# Minibinder design review: DUF4406 domain-containing protein

The target is a DUF4406 domain-containing protein.

Target sequence: MNKKVYISGAIAHYDLGERKAAFADAEKVLKRMGFEPVNPFKNGLPEEAHWREHMRADIALLLECDYIYMLKDWELSKGAKLELDVASSCGIKVLFEVTLNV

Starting binder sequence: STTNKQLMFIVKFQLKDGREVPGALEVDYVVDAKGMVLSMSRSLLLGEEPKELRDINAWFDGFMVSLKRALDEAAQ

Here is the predicted structure of the unmutated complex.
């Protein structure tokens, strides 16, 4: 079984389309590396759902994962910081995104 | 007292020809009374070997040096 990786990053206060694209890109990278990505944009809730409902569903998804993948700029997100704290407290391993031009 | 820590990264190298080469970097470190020891385990997902491979490998080496410096400073 491939290791499951929850994708965590900034969503609120950013362009939603750009954020969806960033999470989709993360899925592609994780799949190429042999992981099973878990994308919170696919949590089954409408975009308009209350933030607390999103957090509840997303934390439930996270708790089923082996890893959390922290996208760049995660430090700007209350939700991503909370998810990192949950992951750390629950023994879920942390992967940090780094992008470099060479 | 001894502390064992693991830092893990997915590093995406953007090449000039538009290809993206993802890699994994795992850094394990131990802090004890004698000091800090770091070891690095790295891998790249390659299809056709990029001409930038030397630059990519140099980045990994430089990152390890920088990380050790930062961790040494934090342990003060």

Every structure and outcome here is a computed prediction, not a laboratory measurement.

## The first and second strands

In our computational screen, the binder substitution Ile10Met is predicted to weaken binding severely, so the starting design remains the reference, the best design so far and the basis for each new variant. Ile10, in the binder's first strand, rests against target Met33 and Tyr69 while its backbone hydrogen-bonds to target Phe96 and Val98. The methionine variant cannot be placed reliably on the target, so its contacts are unknown. Plausibly, the strand pairing needs the shape and stiffness of a β-branched side chain.

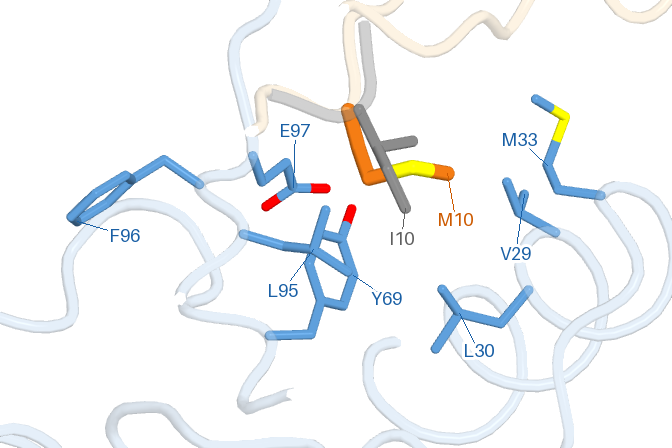
Ile10Met near target Leu30, Met33, Tyr69 and Leu95, with the old side chain gray, the new one orange and target residues blue. Each close-up shows one of several predicted models, with close polar atoms joined by dashes; the discussion ignores those that don't recur across predictions.

The predicted binding outcome for Ala24Leu, compared with the reference, is a gain, and the substitution is carried forward. Alanine on the second strand only grazes target Met33, whereas leucine also brushes target Leu95. The contacts remain light, but the larger side chain may cover this hydrophobic patch better.

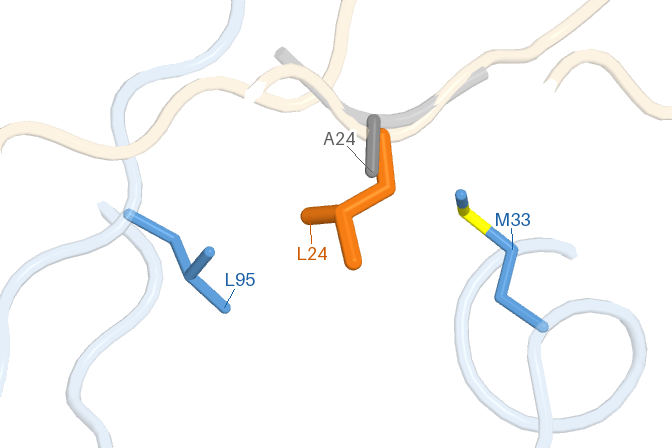
Ala24Leu beside target Met33 and Leu95.

Here is the call for Val11Tyr: predicted binding is down, and valine stays. Either residue lies against target Val98 from the first strand. With tyrosine, however, binder Ile10 loses target Leu95 and binder Leu45 loses target Arg32, suggesting that the bulky ring shifts the fit elsewhere.

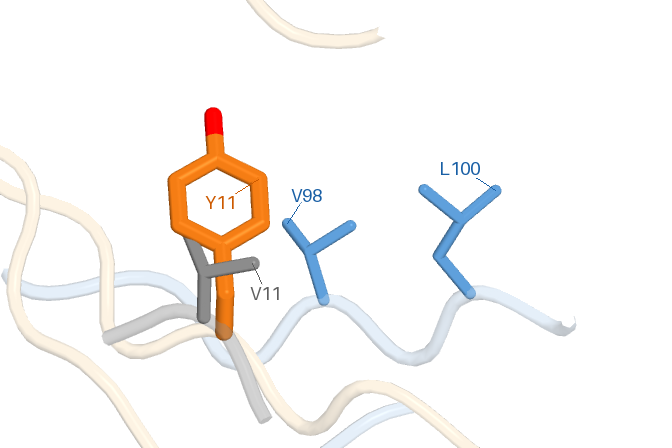
Val11Tyr with target Val98 and Leu100.

## The helix behind the interface

The Phe60Val variant is expected to bind the target far more tightly than the reference, and it takes over that role. Neither residue at this helix position makes lasting contact with the target, so the effect appears indirect, perhaps through repacking within the binder. Binder Ile10 exchanges target Met33 for Leu30, binder Val11 reaches target Leu100, and binder Glu48 forms a salt bridge with target Arg32. Meanwhile, binder Gln14 and Leu45 stop packing against target Leu100 and Arg32, respectively.

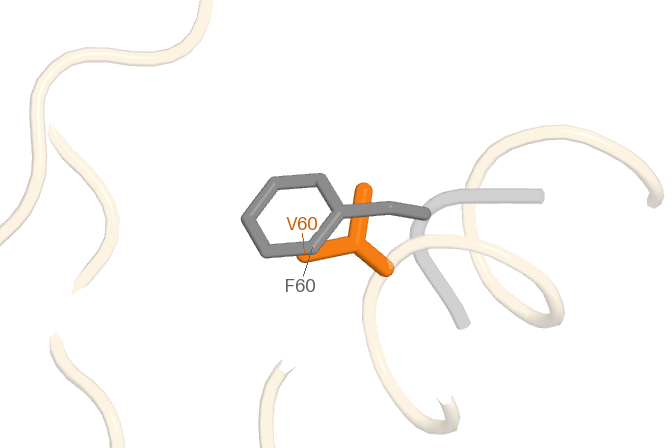
Phe60Val, with no target residue near enough to be drawn.

## Along the paired strand and its flank

In the screen, Phe9Val is predicted to weaken binding greatly, and it is set aside. Phenylalanine on the first strand covers target Phe96 and Val98, while valine reaches only Val98. Neighboring binder Met8 loses its backbone hydrogen bond to target Phe96 and its contact with target Lys93, and binder Ile10 loses target Leu95. New second-strand contacts with target Val29 and Phe35 do not compensate. The aromatic ring probably holds down this end of the pairing.

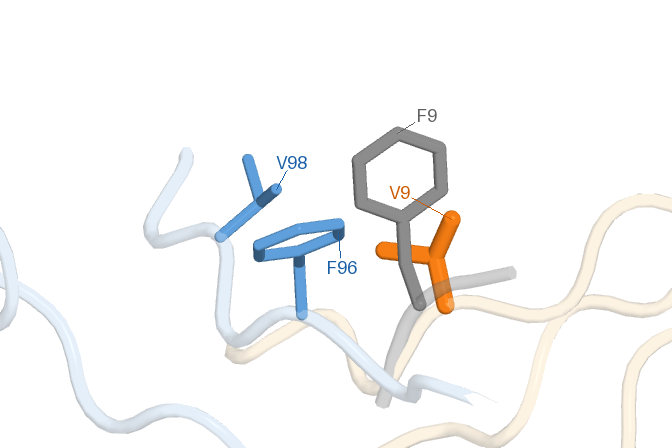
Phe9Val opposite target Phe96 and Val98.

For Gln14Leu, the modelled binding outcome is a large loss, so the reference stands. Glutamine, further along the first strand, lies against target Thr99 and Asn101. Leucine keeps Asn101 and adds a backbone hydrogen bond to target Val102, but gives up Thr99. Elsewhere, binder Met8, Ile10 and Glu48 lose target Lys93, Leu30 and Arg32, respectively. A branched hydrocarbon may be a poor match for the polar neighbors of position 14.

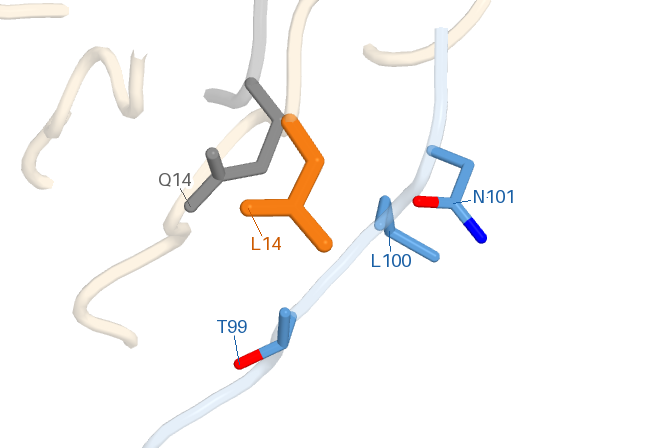
Gln14Leu alongside target Thr99, Leu100 and Asn101.

The call for Lys12Glu is that computed binding goes down, and lysine is retained. From the middle of the first strand, lysine forms a salt bridge with target Glu97. Glutamate preserves the backbone hydrogen bonds to target Val98 and Leu100 and touches target Val29, but loses the bridge. Either that loss or repulsion between like charges could explain this variant alone.

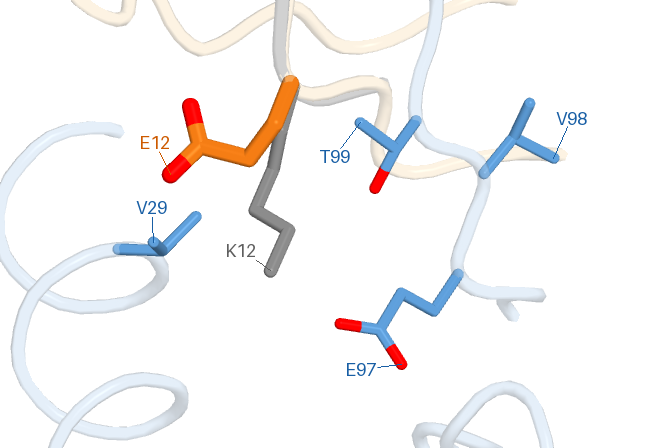
Lys12Glu among target Val29, Glu97, Val98 and Thr99.

The Met8Leu variant is expected to bind about as well as the reference, which keeps methionine. Early in the first strand, both residues contact target Tyr67, Lys93 and Leu95 and hydrogen-bond through the backbone to target Phe96. One hydrophobic side chain seems simply to stand in for another.

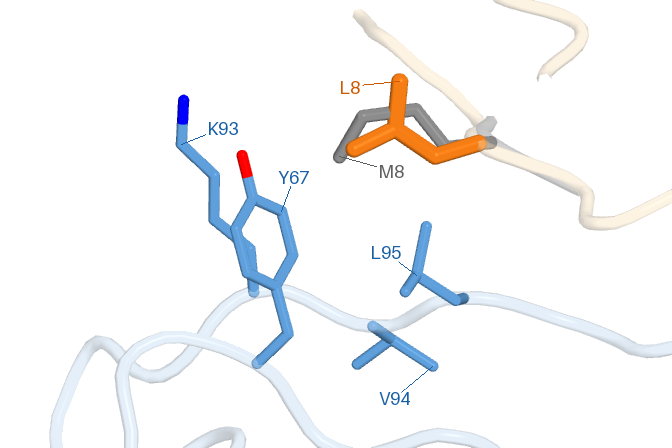
Met8Leu next to target Tyr67, Lys93 and Leu95.

Our screen predicts that Leu24Phe leaves binding essentially unchanged, so leucine stays. Light contacts with target Met33 and Leu95 give way to firmer packing against target Phe35 and Leu95. Since leucine improves on alanine and the ring adds nothing further, a medium-sized hydrophobic residue appears sufficient here.

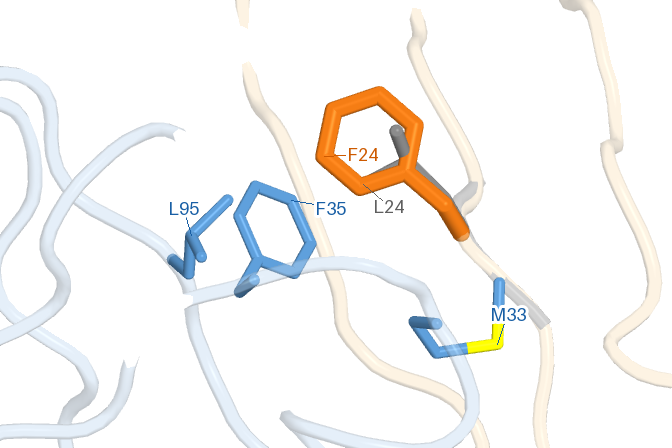
Leu24Phe facing target Met33, Phe35 and Leu95.

Against the reference, the predicted binding outcome for Met8Gln is a wash, and it is not adopted. Glutamine loses target Tyr67 and Lys93 but retains target Leu95 and the backbone bond to Phe96. The lost packing apparently contributes little.

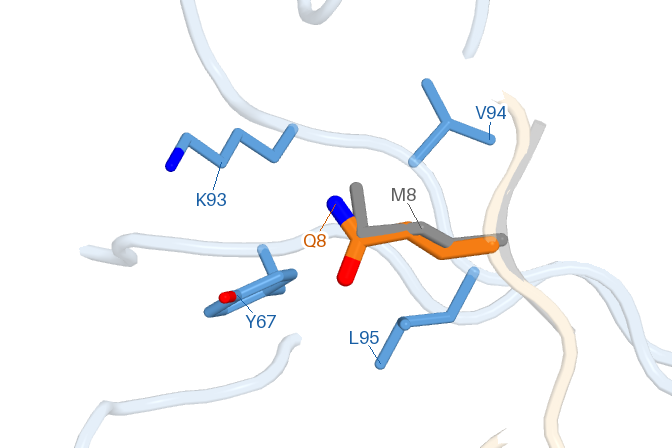
Met8Gln near target Tyr67, Lys93 and Leu95.

Here is the call for Met8Ser: predicted binding is flat, and the reference is unchanged. Serine gives up all of methionine's packing and keeps only the backbone bond to target Phe96. Target Lys93 gains a hydrogen bond from binder Gln6 and a salt bridge with binder Glu26, which may compensate. Across these variants, the backbone at position 8 seems to matter more than its side chain.

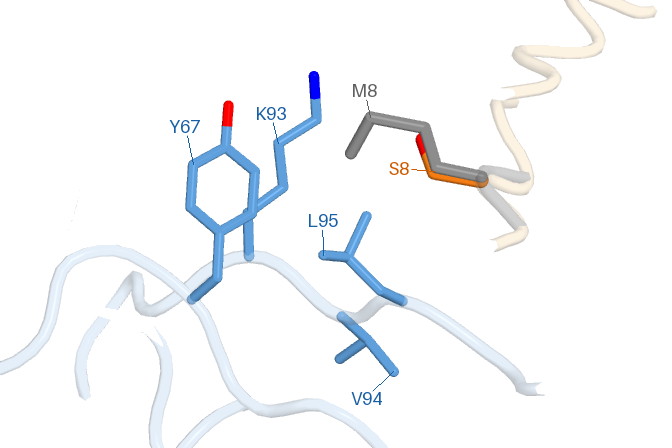
Met8Ser with target Tyr67, Lys93, Val94 and Leu95.

## Facing the target helix

The Pro22Tyr variant is expected to bind less tightly than the reference and is dropped. Proline on the second strand sits against Arg32 and Met33 of the target helix, whereas tyrosine meets target Val29 instead. Binder Ile10 also loses target Leu30 and Leu95, and binder Lys12 shifts its packing from target Glu97 to Thr99. The large ring may disturb the seating of the first strand.

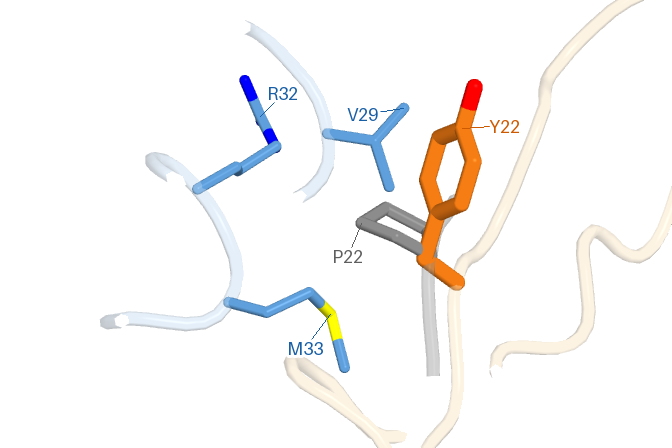
Pro22Tyr beside target Val29, Arg32 and Met33.

In the screen, Glu48Pro is predicted to weaken binding sharply, so glutamate remains. This loop residue's salt bridge with target Arg32 disappears, and proline finds no stable contact. Binder Leu46 takes over target Arg32 and Met33 from binder Pro22, binder Ile10 gains target Met33, and binder Val11 loses target Val98. The missing charge and proline's constraint on the loop could both contribute, and this variant cannot separate them.

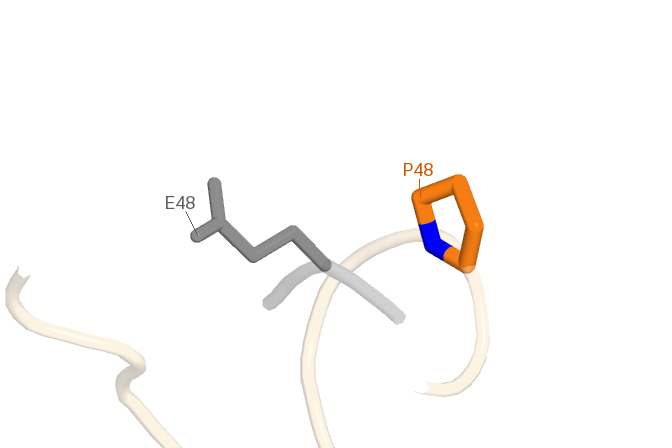
Glu48Pro, with the old binder overlaid on the new pose and no target residue close enough to be drawn.

The computed binding outcome for Lys12Leu is level with the reference, which keeps lysine. Leucine lies against target Val29 and Glu97 and maintains the backbone pairing, although the salt bridge goes and binder Ile10 loses target Leu30. The bridge therefore looks replaceable, and the penalty for Lys12Glu more likely comes from placing a negative charge near target Glu97.

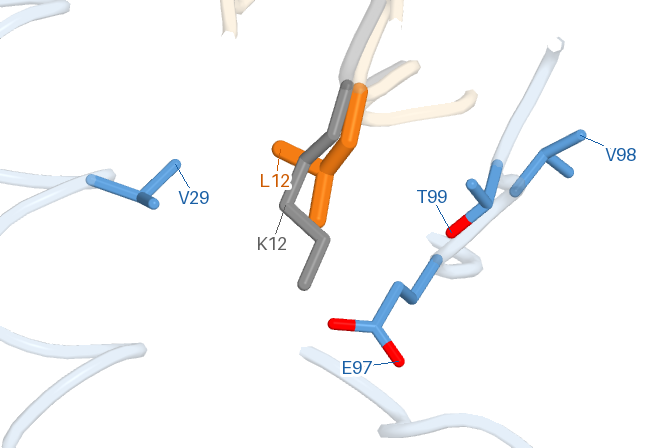
Lys12Leu among target Val29, Glu97, Val98 and Thr99.

## The target's C-terminus and the interface edges

The call for Trp59Ala is that predicted binding goes up, making this variant the new reference. Tryptophan on the binder helix presses against target Asn101 and Val102, while alanine only skims these residues and target Leu100. Reduced contact does not itself explain a gain. One possibility is that removing the bulky ring lets the end of the target chain settle more comfortably.

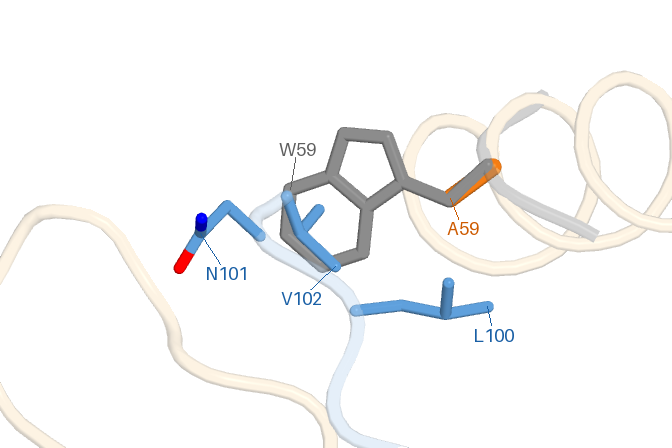
Trp59Ala near target Leu100, Asn101 and Val102.

The Ile56Val variant is expected to bind about as tightly as this new reference and is not carried forward. Both side chains reach target Val102 from the binder helix, so isoleucine's extra carbon appears unnecessary.

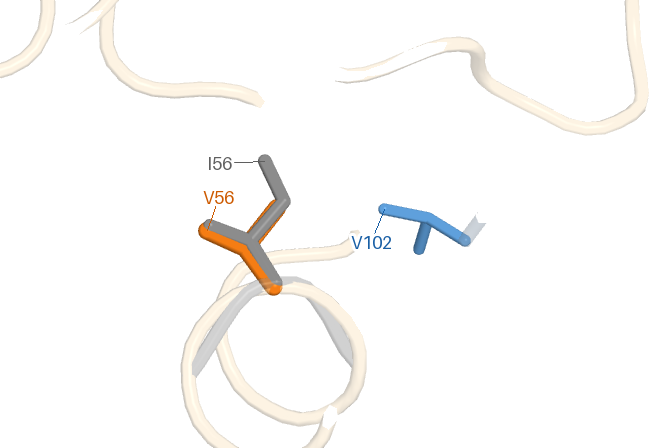
Ile56Val next to target Val102.

Screened on the reference that now carries Ala59, Met8Gln is again predicted to leave binding about the same, and methionine stays. As before, glutamine holds target Leu95 and the backbone bond to Phe96 while releasing Tyr67 and Lys93. Binder Ile10 also loses target Leu30, and binder Glu48 loses its salt bridge to target Arg32. That this is tolerated suggests that Glu48Pro suffers from more than a missing bridge.

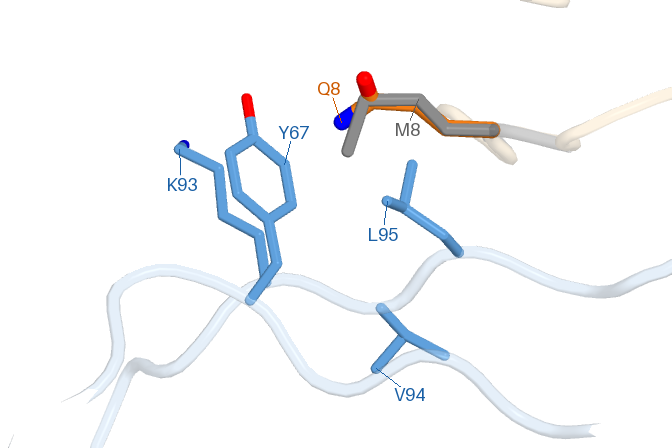
Met8Gln beside target Tyr67, Lys93, Val94 and Leu95.

For Gln14Lys, the predicted binding outcome is a wash, leaving the reference as it is. Lysine loses target Asn101 but keeps target Thr99 and the backbone bonds to Leu100 and Val102. Leucine, on the earlier reference, keeps Asn101, loses Thr99 and fares far worse. Together they suggest that a long, polar-tipped side chain lying along target Thr99 suits this position.

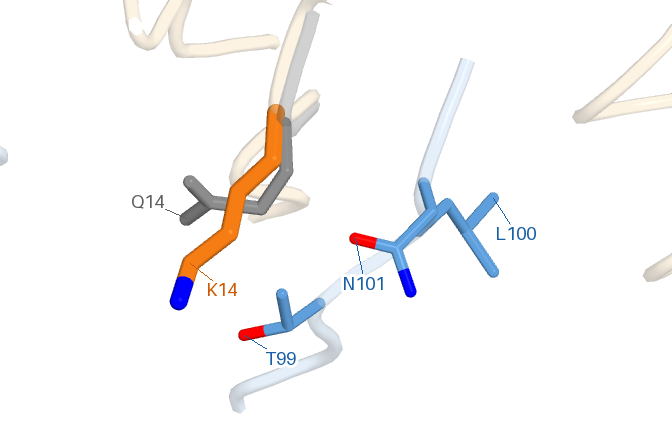
Gln14Lys alongside target Thr99, Leu100 and Asn101.

Here is the call for Gly47Ile: modelled binding is flat, and glycine is retained. In this loop, glycine hardly reaches target Arg32 and Met33, while isoleucine makes full contact with both. Binder Ile10 also trades target Leu30 for Met33. The added packing may be offset by the cost of replacing a flexible glycine, though the contacts do not settle this.

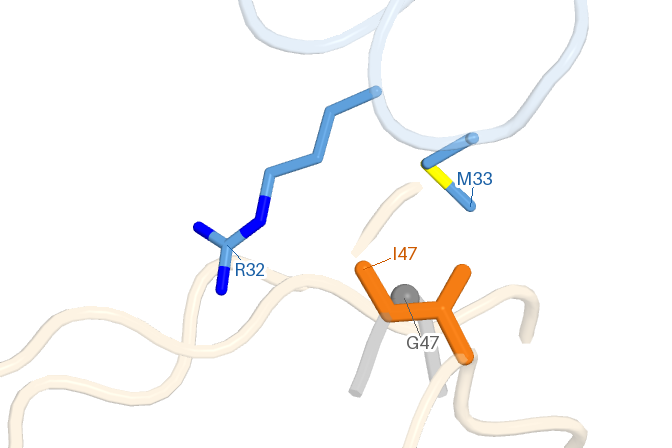
Gly47Ile facing target Arg32 and Met33.

## The whole interface

The best design overall carries Ala24Leu, Trp59Ala and Phe60Val. It is predicted to bind far better than the starting design, and its interface is modelled with confidence.

Final binder sequence: STTNKQLMFIVKFQLKDGREVPGLLEVDYVVDAKGMVLSMSRSLLLGEEPKELRDINAAVDGFMVSLKRALDEAAQ

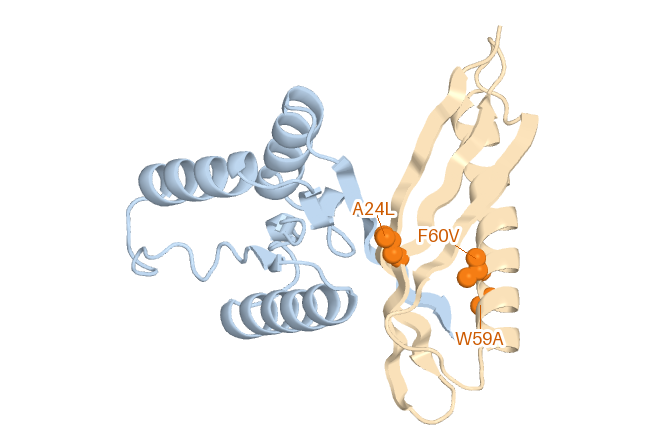
The final complex, with the target pale blue, the binder pale orange and the side chains that differ from the start shown as orange spheres.

The predictions favor a binder strand, positions 8 to 14, whose backbone pairs with the target from Phe96 to Val102. On that strand they prefer an aromatic residue at 9 over target Phe96 and Val98, isoleucine at 10 against target Leu30, Tyr69 and Leu95, and a compact valine at 11. Position 14 does best with a long polar side chain, glutamine or lysine. Position 12 accepts leucine or lysine, the latter bridging to target Asp25 and Glu97 in the final model, and position 8 tolerates every replacement tried.

Around the strand, the predictions favor leucine or phenylalanine at binder position 24, with Pro22 and Glu48 kept opposite target Arg32. In the binder helix, alanine at 59 and valine at 60 outperform the large aromatic residues they replace. The binder substitutions to avoid are valine at 9, methionine at 10, tyrosine at 11 or 22, a negative charge at 12, leucine at 14 and proline at 48. Extra contact at the edges does not by itself improve predicted binding, and the better choices appear to be side chains that leave the paired strand well seated.